Student: The target is GrlR, a T3SS negative regulator from Propionispora.

Target sequence: MSKSIWSFQFRTKNLSFGAGTAVLDGDQLIGGDASFYHVGKLSFENDAITGSVCVNKHGTGPSFFGAIHSYTLSLTGHRKEDQMTLSGYMVENPLLKITMELTKILDLE

Starting minibinder: SSEKELEEAIKILEEAYKKKASLNELVEILVKIKKKVTEENAIKIVKYFKKKGYGGFAFPIAAVLLN

Co-folded model of the target and the binder:
């Protein structure tokens, strides 16, 4: 059973937003930052990725999406070596598109 | 003009921020703004909101206007 720690960054086009850390434990992606935590599940088919990540506010600061405190991301992407790029949208408002880039920090095994 | 377009878009979005617009209201406003602004002006709008500390709006603005 593989476990690894990843840094992640949210971006749109060439603009970068919020960043944090996550643990990938098998198919489960769990992480967060000062304002949000997320719990998600990634499915791997070779280097192709599909996933669903639920994001919840845990801090006292404003959310990235105004007054929303909980939302679901539908993501697809790919992995290459120590990198994963996931793109998708907020299920609750699909016009809100997002890219999540992850870089492996270390393997726990 | 492009500059008048930028200034008007910023005014509209700042009013929305001050009125604590919901995410759905903000997205509706952004869809209308997207039809009228260039990608260059969209980037300027995002940078303006990041610099002013309106961080709660900067990401949604980018997510709609630049996609």
């Amino acid at each position: 059973m593989s476990k690894s720690i990843w840094s992640f960054q949210f971006r749109t086009k060439n603009l970068s937003f919020g960043a944090g850390t996550a643990v990938l434990d098998g198919d489960q992606l769990i992480g967060g930052d000062a304002s949000f935590y997320h719990v998600g599940k990634l499915s791997f088919e070779n280097d192709a990725i599909t996933g669903s990540v639920c994001v919840n506010k845990h801090g006292t600061g404003p959310s990235f999406f105004g007054a929303i405190h909980s939302y679901t991301l539908s993501l697809t992407g790919h992995r290459k070596e120590d990198q994963m790029t996931l793109s998708g949208y907020m299920v609750e408002n699909p016009l809100l598109k997002i890219t999540m880039e992850l870089t492996k920090i270390l393997d726990l095994e | 003009s492009s500059e008048k377009e930028l200034e008007e878009a910023i005014k509209i979005l700042e009013e929305a921020y001050k009125k604590k617009a919901s995410l759905n209201e903000l997205v509706e406003i952004l869809v209308k703004i997207k039809k009228k602004v260039t990608e260059e002006n969209a980037i300027k709008i995002v940078k303006y909101f990041k610099k002013k500390g309106y961080g709660g709006f900067a990401f949604p603005i980018a997510a709609v206007l630049l996609n």

Tutor: All structures and effects on binding here are computed estimates, untested by experiment.

Student: The binder's Val46, in helix 3, rests against the target's Leu15 and Phe17. What does isoleucine in its place do to binding?

Tutor: Predicted binding is essentially unchanged. Isoleucine meets the same two residues, so its extra carbon seems to add little. The starting design remains the parent sequence.

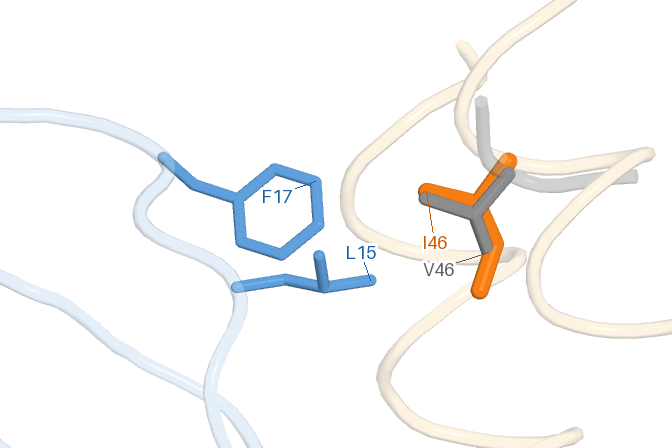
Isoleucine in place of Val46 (new side chain orange, old gray), with the target's Leu15 and Phe17 in blue. Throughout, dashed lines are the polar contacts of just the one model drawn; the discussion ignores those that don't recur across predictions.

Student: The binder's Lys47, also in helix 3, grazes the target's Leu15. Is arginine in its place worth synthesizing for tighter binding?

Tutor: Probably not; predicted binding is about level. Arginine keeps the charge but finds no lasting contact with the target.

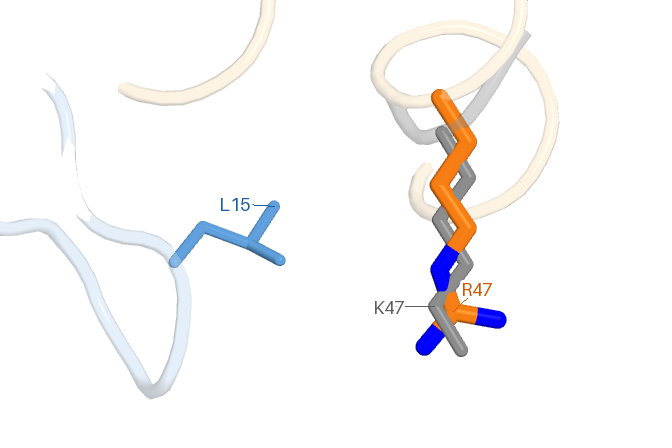
Arginine in place of Lys47, with the target's Leu15.

Student: Does threonine in place of the binder's Val46, against the target's Leu15 and Phe17, make the association less stable?

Tutor: No, modelled stability is about the same. Threonine keeps both contacts, perhaps because it has valine's branched shape despite its hydroxyl.

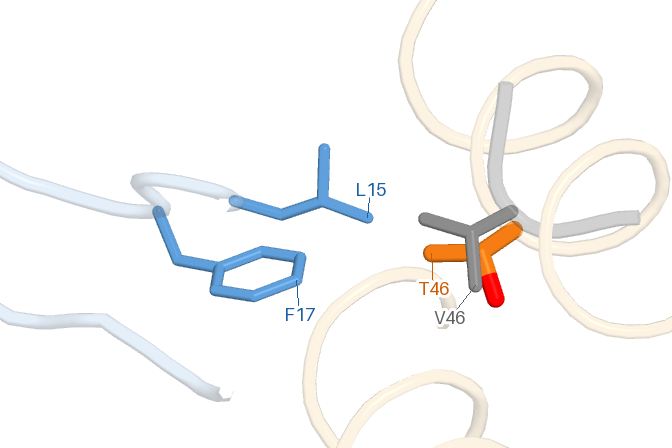
Threonine in place of Val46, with the target's Leu15 and Phe17.

Student: The binder's Leu66, in the tail after helix 4, lies against the target's Lys13 and Leu15. Is aspartate in its place a help, a hindrance or neither?

Tutor: A large help, by prediction. Asp66 hydrogen-bonds to the target's Thr12 and Asn14 and to the backbone of Lys13, Asn14 and Leu15, and its own backbone bonds with that of Lys13. A carboxylate can accept several hydrogen bonds at once, so it likely satisfies polar groups in this target loop that leucine cannot. The binder's Glu39 and Ile43 also reach the target's Asn14, and the binder's Leu26 meets the target's Phe65. Asp66 joins the parent sequence.

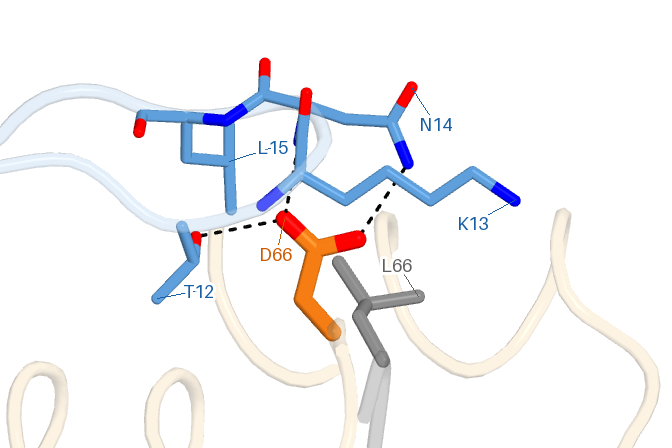
Aspartate in place of Leu66, with the target's Thr12, Lys13, Asn14 and Leu15.

Student: The binder's Ala63, in helix 4, touches the target's Leu96 and shares a backbone hydrogen bond with Lys97. Predict how methionine in its place affects target engagement.

Tutor: Probably stronger engagement. Met63 keeps both interactions and adds packing with the target's Phe64, Lys97 and Ile98, while the binder's Leu23 also gains contact with Phe64. The long, flexible side chain likely fills hydrophobic space that alanine leaves empty. The parent sequence now carries Asp66 and Met63.

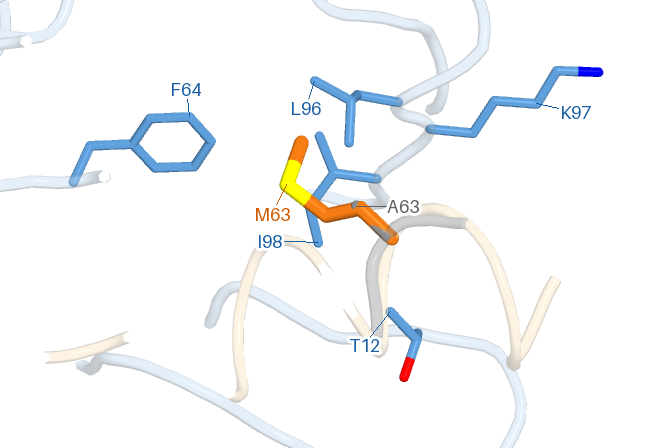
Methionine in place of Ala63, with the target's Thr12, Phe64, Leu96, Lys97 and Ile98.

Student: In this parent sequence, Lys47 leans on the target's Leu15. What consequence does isoleucine in its place have?

Tutor: None to speak of for predicted binding. Isoleucine only brushes Leu15, apparently too little for its hydrophobicity to matter.

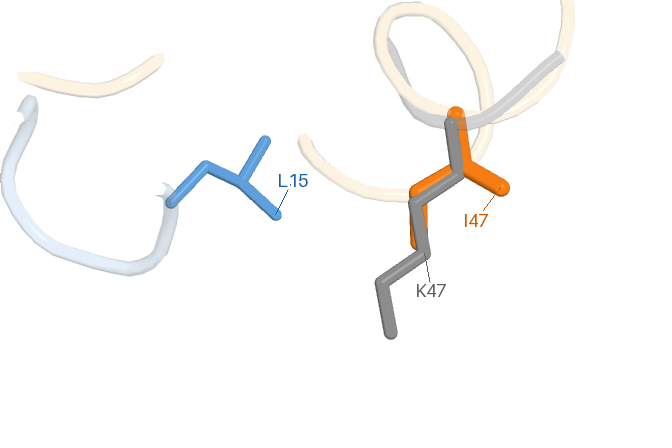
Isoleucine in place of Lys47, with the target's Leu15.

Student: The binder's Leu23, in helix 2, nestles among the target's Phe64, Phe65, Ile68, Met90 and Leu96. Is phenylalanine in its place worth making?

Tutor: No, it is predicted to bind worse. The ring keeps most of those partners but trades Phe64 for Asn93. The binder's Phe59 gains the target's Phe10, yet the binder's Asn24 loses its hydrogen bond to the target's Asn93, and the binder's Val27 and Asn67 part from the target's Leu95 and Thr12, respectively. A rigid ring may fit this pocket poorly and shift its neighbors.

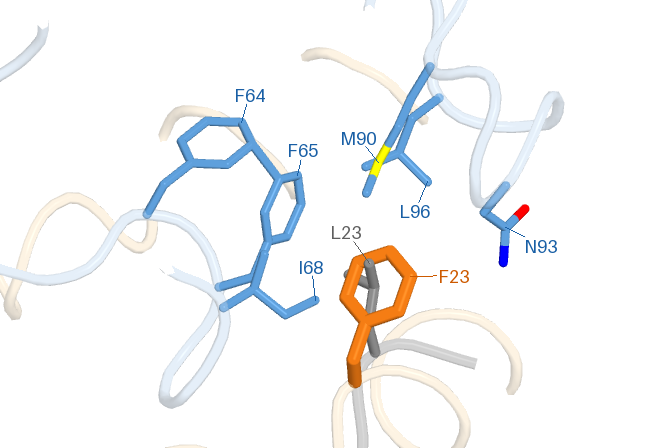
Phenylalanine in place of Leu23, with the target's Phe64, Phe65, Ile68, Met90, Asn93 and Leu96.

Student: The binder's Ala58, in helix 4, just reaches the target's Phe17. Does serine in its place destabilize the complex?

Tutor: No, computed stability hardly moves. Serine is similarly small and makes the same faint contact.

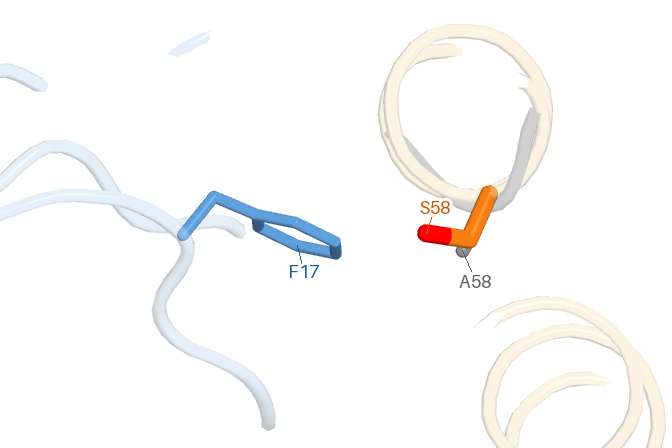
Serine in place of Ala58, with the target's Phe17.

Student: What is your verdict on histidine in place of the binder's Val46, which sits against the target's Leu15 and Phe17?

Tutor: A predicted hindrance. Histidine still touches both, but the binder's Lys50 loses its hydrogen bond to the backbone of the target's Ser16. The binder's Lys47 and Leu23 also leave the target's Leu15 and Phe64, respectively, though the binder's Glu39 and Asp66 add packing with the target's 13–15 loop region. Since isoleucine and threonine are tolerated, the ring's bulk and shape seem likelier causes than polarity alone.

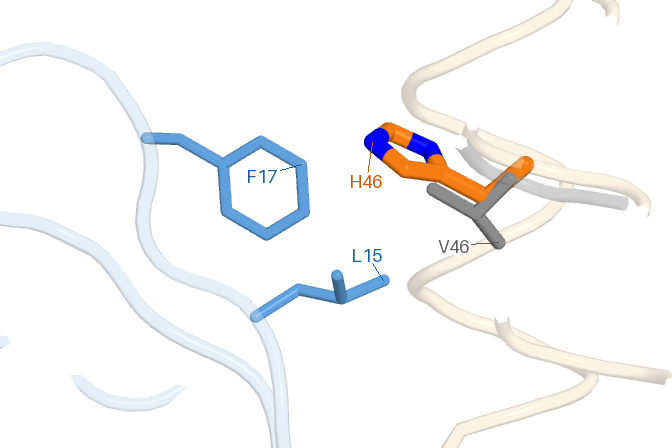
Histidine in place of Val46, with the target's Leu15 and Phe17.

Student: How would glutamine in place of the binder's Lys47, which contacts the target's Leu15, affect engagement?

Tutor: Probably no change in predicted engagement. Glutamine skims Leu15. With arginine and isoleucine also neutral, neither charge nor close packing seems important here.

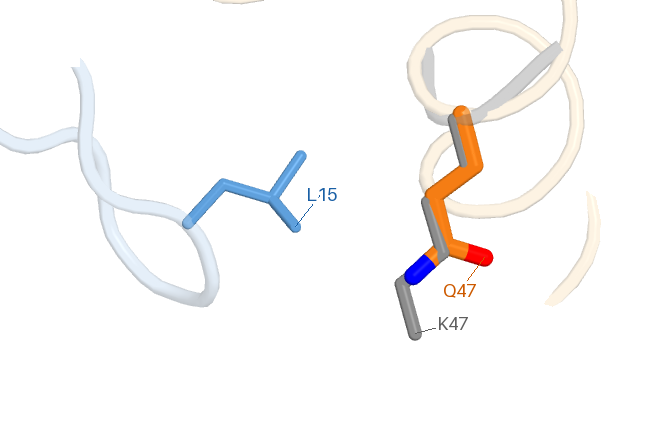
Glutamine in place of Lys47, with the target's Leu15.

Student: The binder's Asp66 forms hydrogen bonds along the target's Thr12 to Leu15. What does serine in its place do?

Tutor: Predicted binding becomes weaker. Only the backbone-to-backbone bond with the target's Lys13 survives. Serine's single, short hydroxyl presumably cannot replace the carboxylate, so being polar is not enough. The parent sequence keeps Asp66.

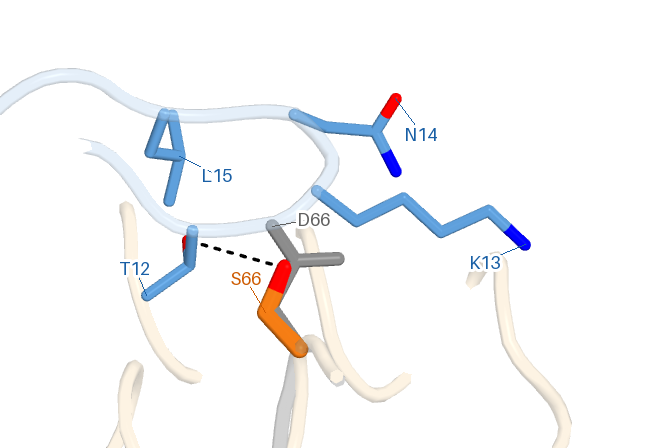
Serine in place of Asp66, with the target's Thr12, Lys13, Asn14 and Leu15.

Student: The binder's Pro60, in helix 4, rests on the target's Phe64. Is valine in its place worth synthesizing?

Tutor: Probably not; modelled binding looks unchanged. Valine touches the target's Phe65 as well as Phe64, but the binder's Leu23, Lys47 and Val64 each lose a contact, which may offset the gain.

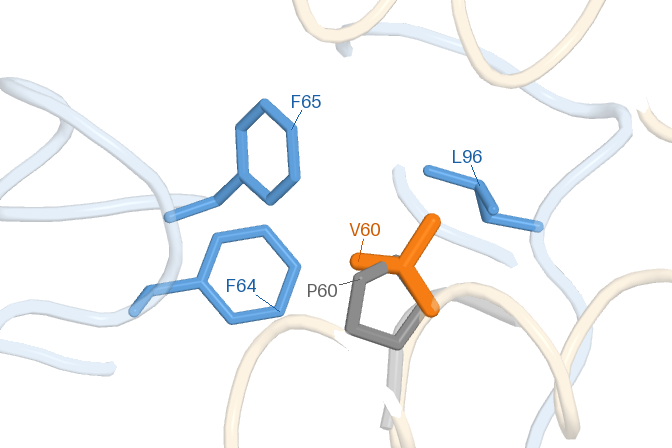
Valine in place of Pro60, with the target's Phe64, Phe65 and Leu96.

Student: Does isoleucine in place of the binder's Ala58, at the edge of the target's Phe17, make the association less stable?

Tutor: Yes, the model has it less stable. Isoleucine meets the target's Leu15 instead, and the binder's Lys50 reaches Leu15 too. However, the binder's Leu23 loses the target's Phe64 and Met90, and the binder's Glu39 loses its hydrogen bond to the target's Asn14. As serine is tolerated, the added bulk may be nudging the binder out of position.

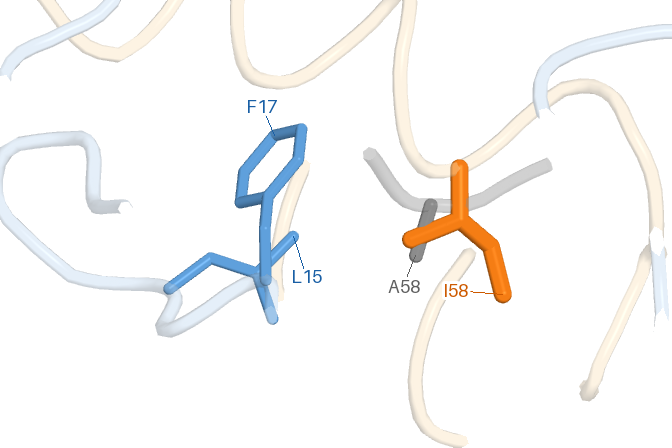
Isoleucine in place of Ala58, with the target's Leu15 and Phe17.

Student: The binder's Ala21, in the loop before helix 2, has only glancing contact with the target's Phe65. Does leucine in its place help or hinder?

Tutor: Neither, really, by prediction. Leucine's contact is just as marginal, and the binder's Leu23 slips off the target's Met90 without evident cost.

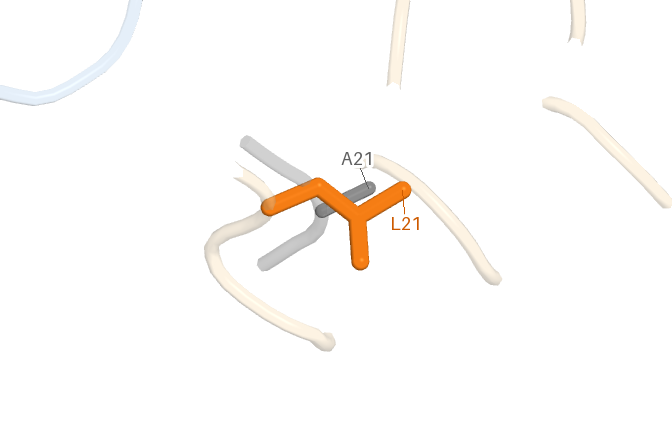
Leucine in place of the binder's Ala21.

Student: And what do you predict for tyrosine in place of that same Ala21, on the fringe of the target's Phe65?

Tutor: Engagement is expected to stay about the same. Even this large ring scarcely reaches Phe65, suggesting the position lies too far out to contribute.

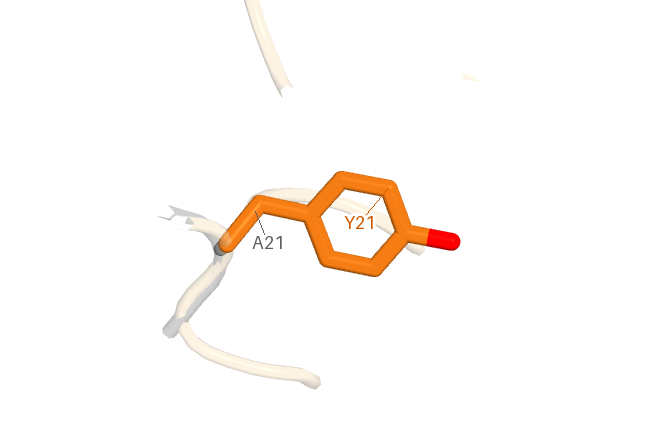
Tyrosine in place of the binder's Ala21.

Student: The binder's Gly55, in the loop before helix 4, lightly brushes the target's Pro62 and Ser63. What follows from lysine in its place?

Tutor: No real change in computed binding. Lysine makes no consistent contact with the target and may simply face the solvent.

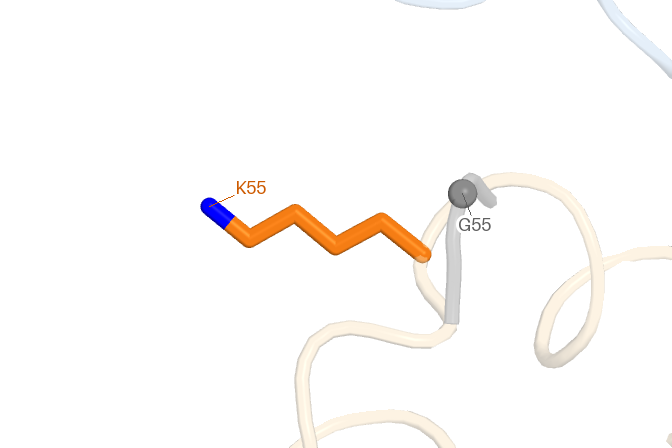
Lysine in place of Gly55, with the old binder laid onto the new pose.

Student: Is tyrosine in place of the binder's Leu23, among the target's Phe64, Phe65, Ile68, Met90 and Leu96, worth making?

Tutor: No, predicted binding is worse. Like phenylalanine, it exchanges Phe64 for Asn93. The binder's Met63 also loses the target's Phe64, although the binder's Gly55 gains a backbone hydrogen bond to it. Both rounds suggest that leucine's shape suits this pocket better than an aromatic ring.

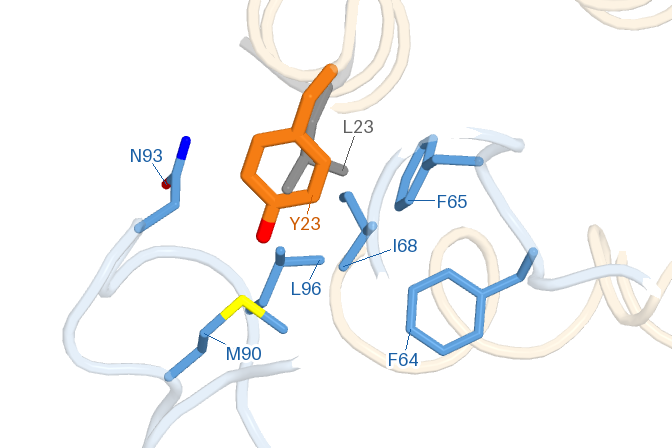
Tyrosine in place of Leu23, with the target's Phe64, Phe65, Ile68, Met90, Asn93 and Leu96.

Student: The binder's Val64, in helix 4, contacts the target's Leu96. Does leucine in its place lower the complex's stability?

Tutor: No, predicted stability is much the same. Leucine keeps that contact, and its extra length finds no new partner.

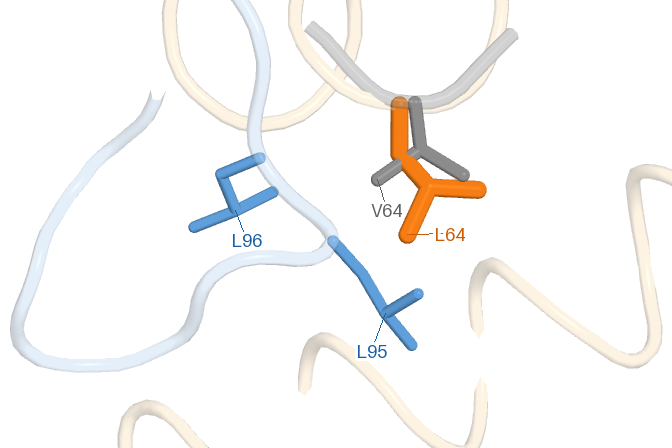
Leucine in place of Val64, with the target's Leu95 and Leu96.

Student: Which design comes out best overall?

Tutor: The one with two mutations, aspartate in place of Leu66 and methionine in place of Ala63. It is predicted to bind far better than the starting design, with a confidently modelled interface.

Final sequence: SSEKELEEAIKILEEAYKKKASLNELVEILVKIKKKVTEENAIKIVKYFKKKGYGGFAFPIAMVLDN

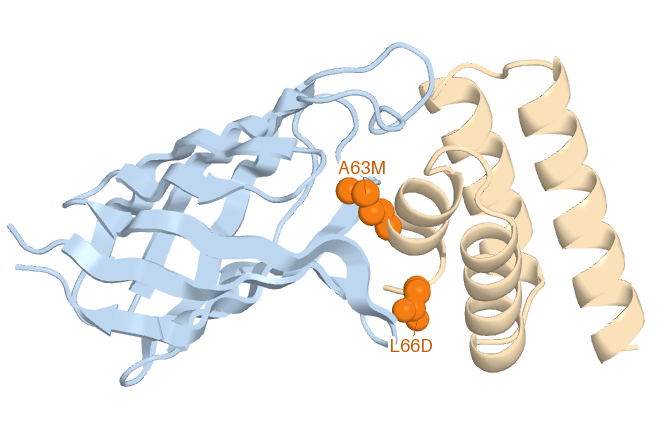
The final complex, with the target pale blue, the binder pale orange, and the changed side chains Met63 and Asp66 as orange spheres.

Student: So what does this target want from a binder?

Tutor: The predictions favor a polar anchor alongside well-fitted hydrophobic packing. The anchor is aspartate at binder position 66, hydrogen-bonding along the target's Thr12 to Leu15, where leucine and serine both fare worse. For packing, they favor methionine at 63, reaching the target's Phe64, Leu96 and Ile98, and leucine at 23, in the pocket lined by the target's Phe65, Ile68 and Met90. Binder position 46 suits a compact, branched side chain against the target's Leu15 and Phe17, and 58 a small one.

The binder's Asn24, Glu39 and Lys50 supply further polar contacts, and Val27 and Phe59 further packing, though no round varies them. Binder positions 21, 47, 55, 60 and 64 accept the substitutions tried without predicted gain. The predictions argue against aromatic rings at 23, histidine at 46 and isoleucine at 58: extra bulk seems to pay only where the target has room for it.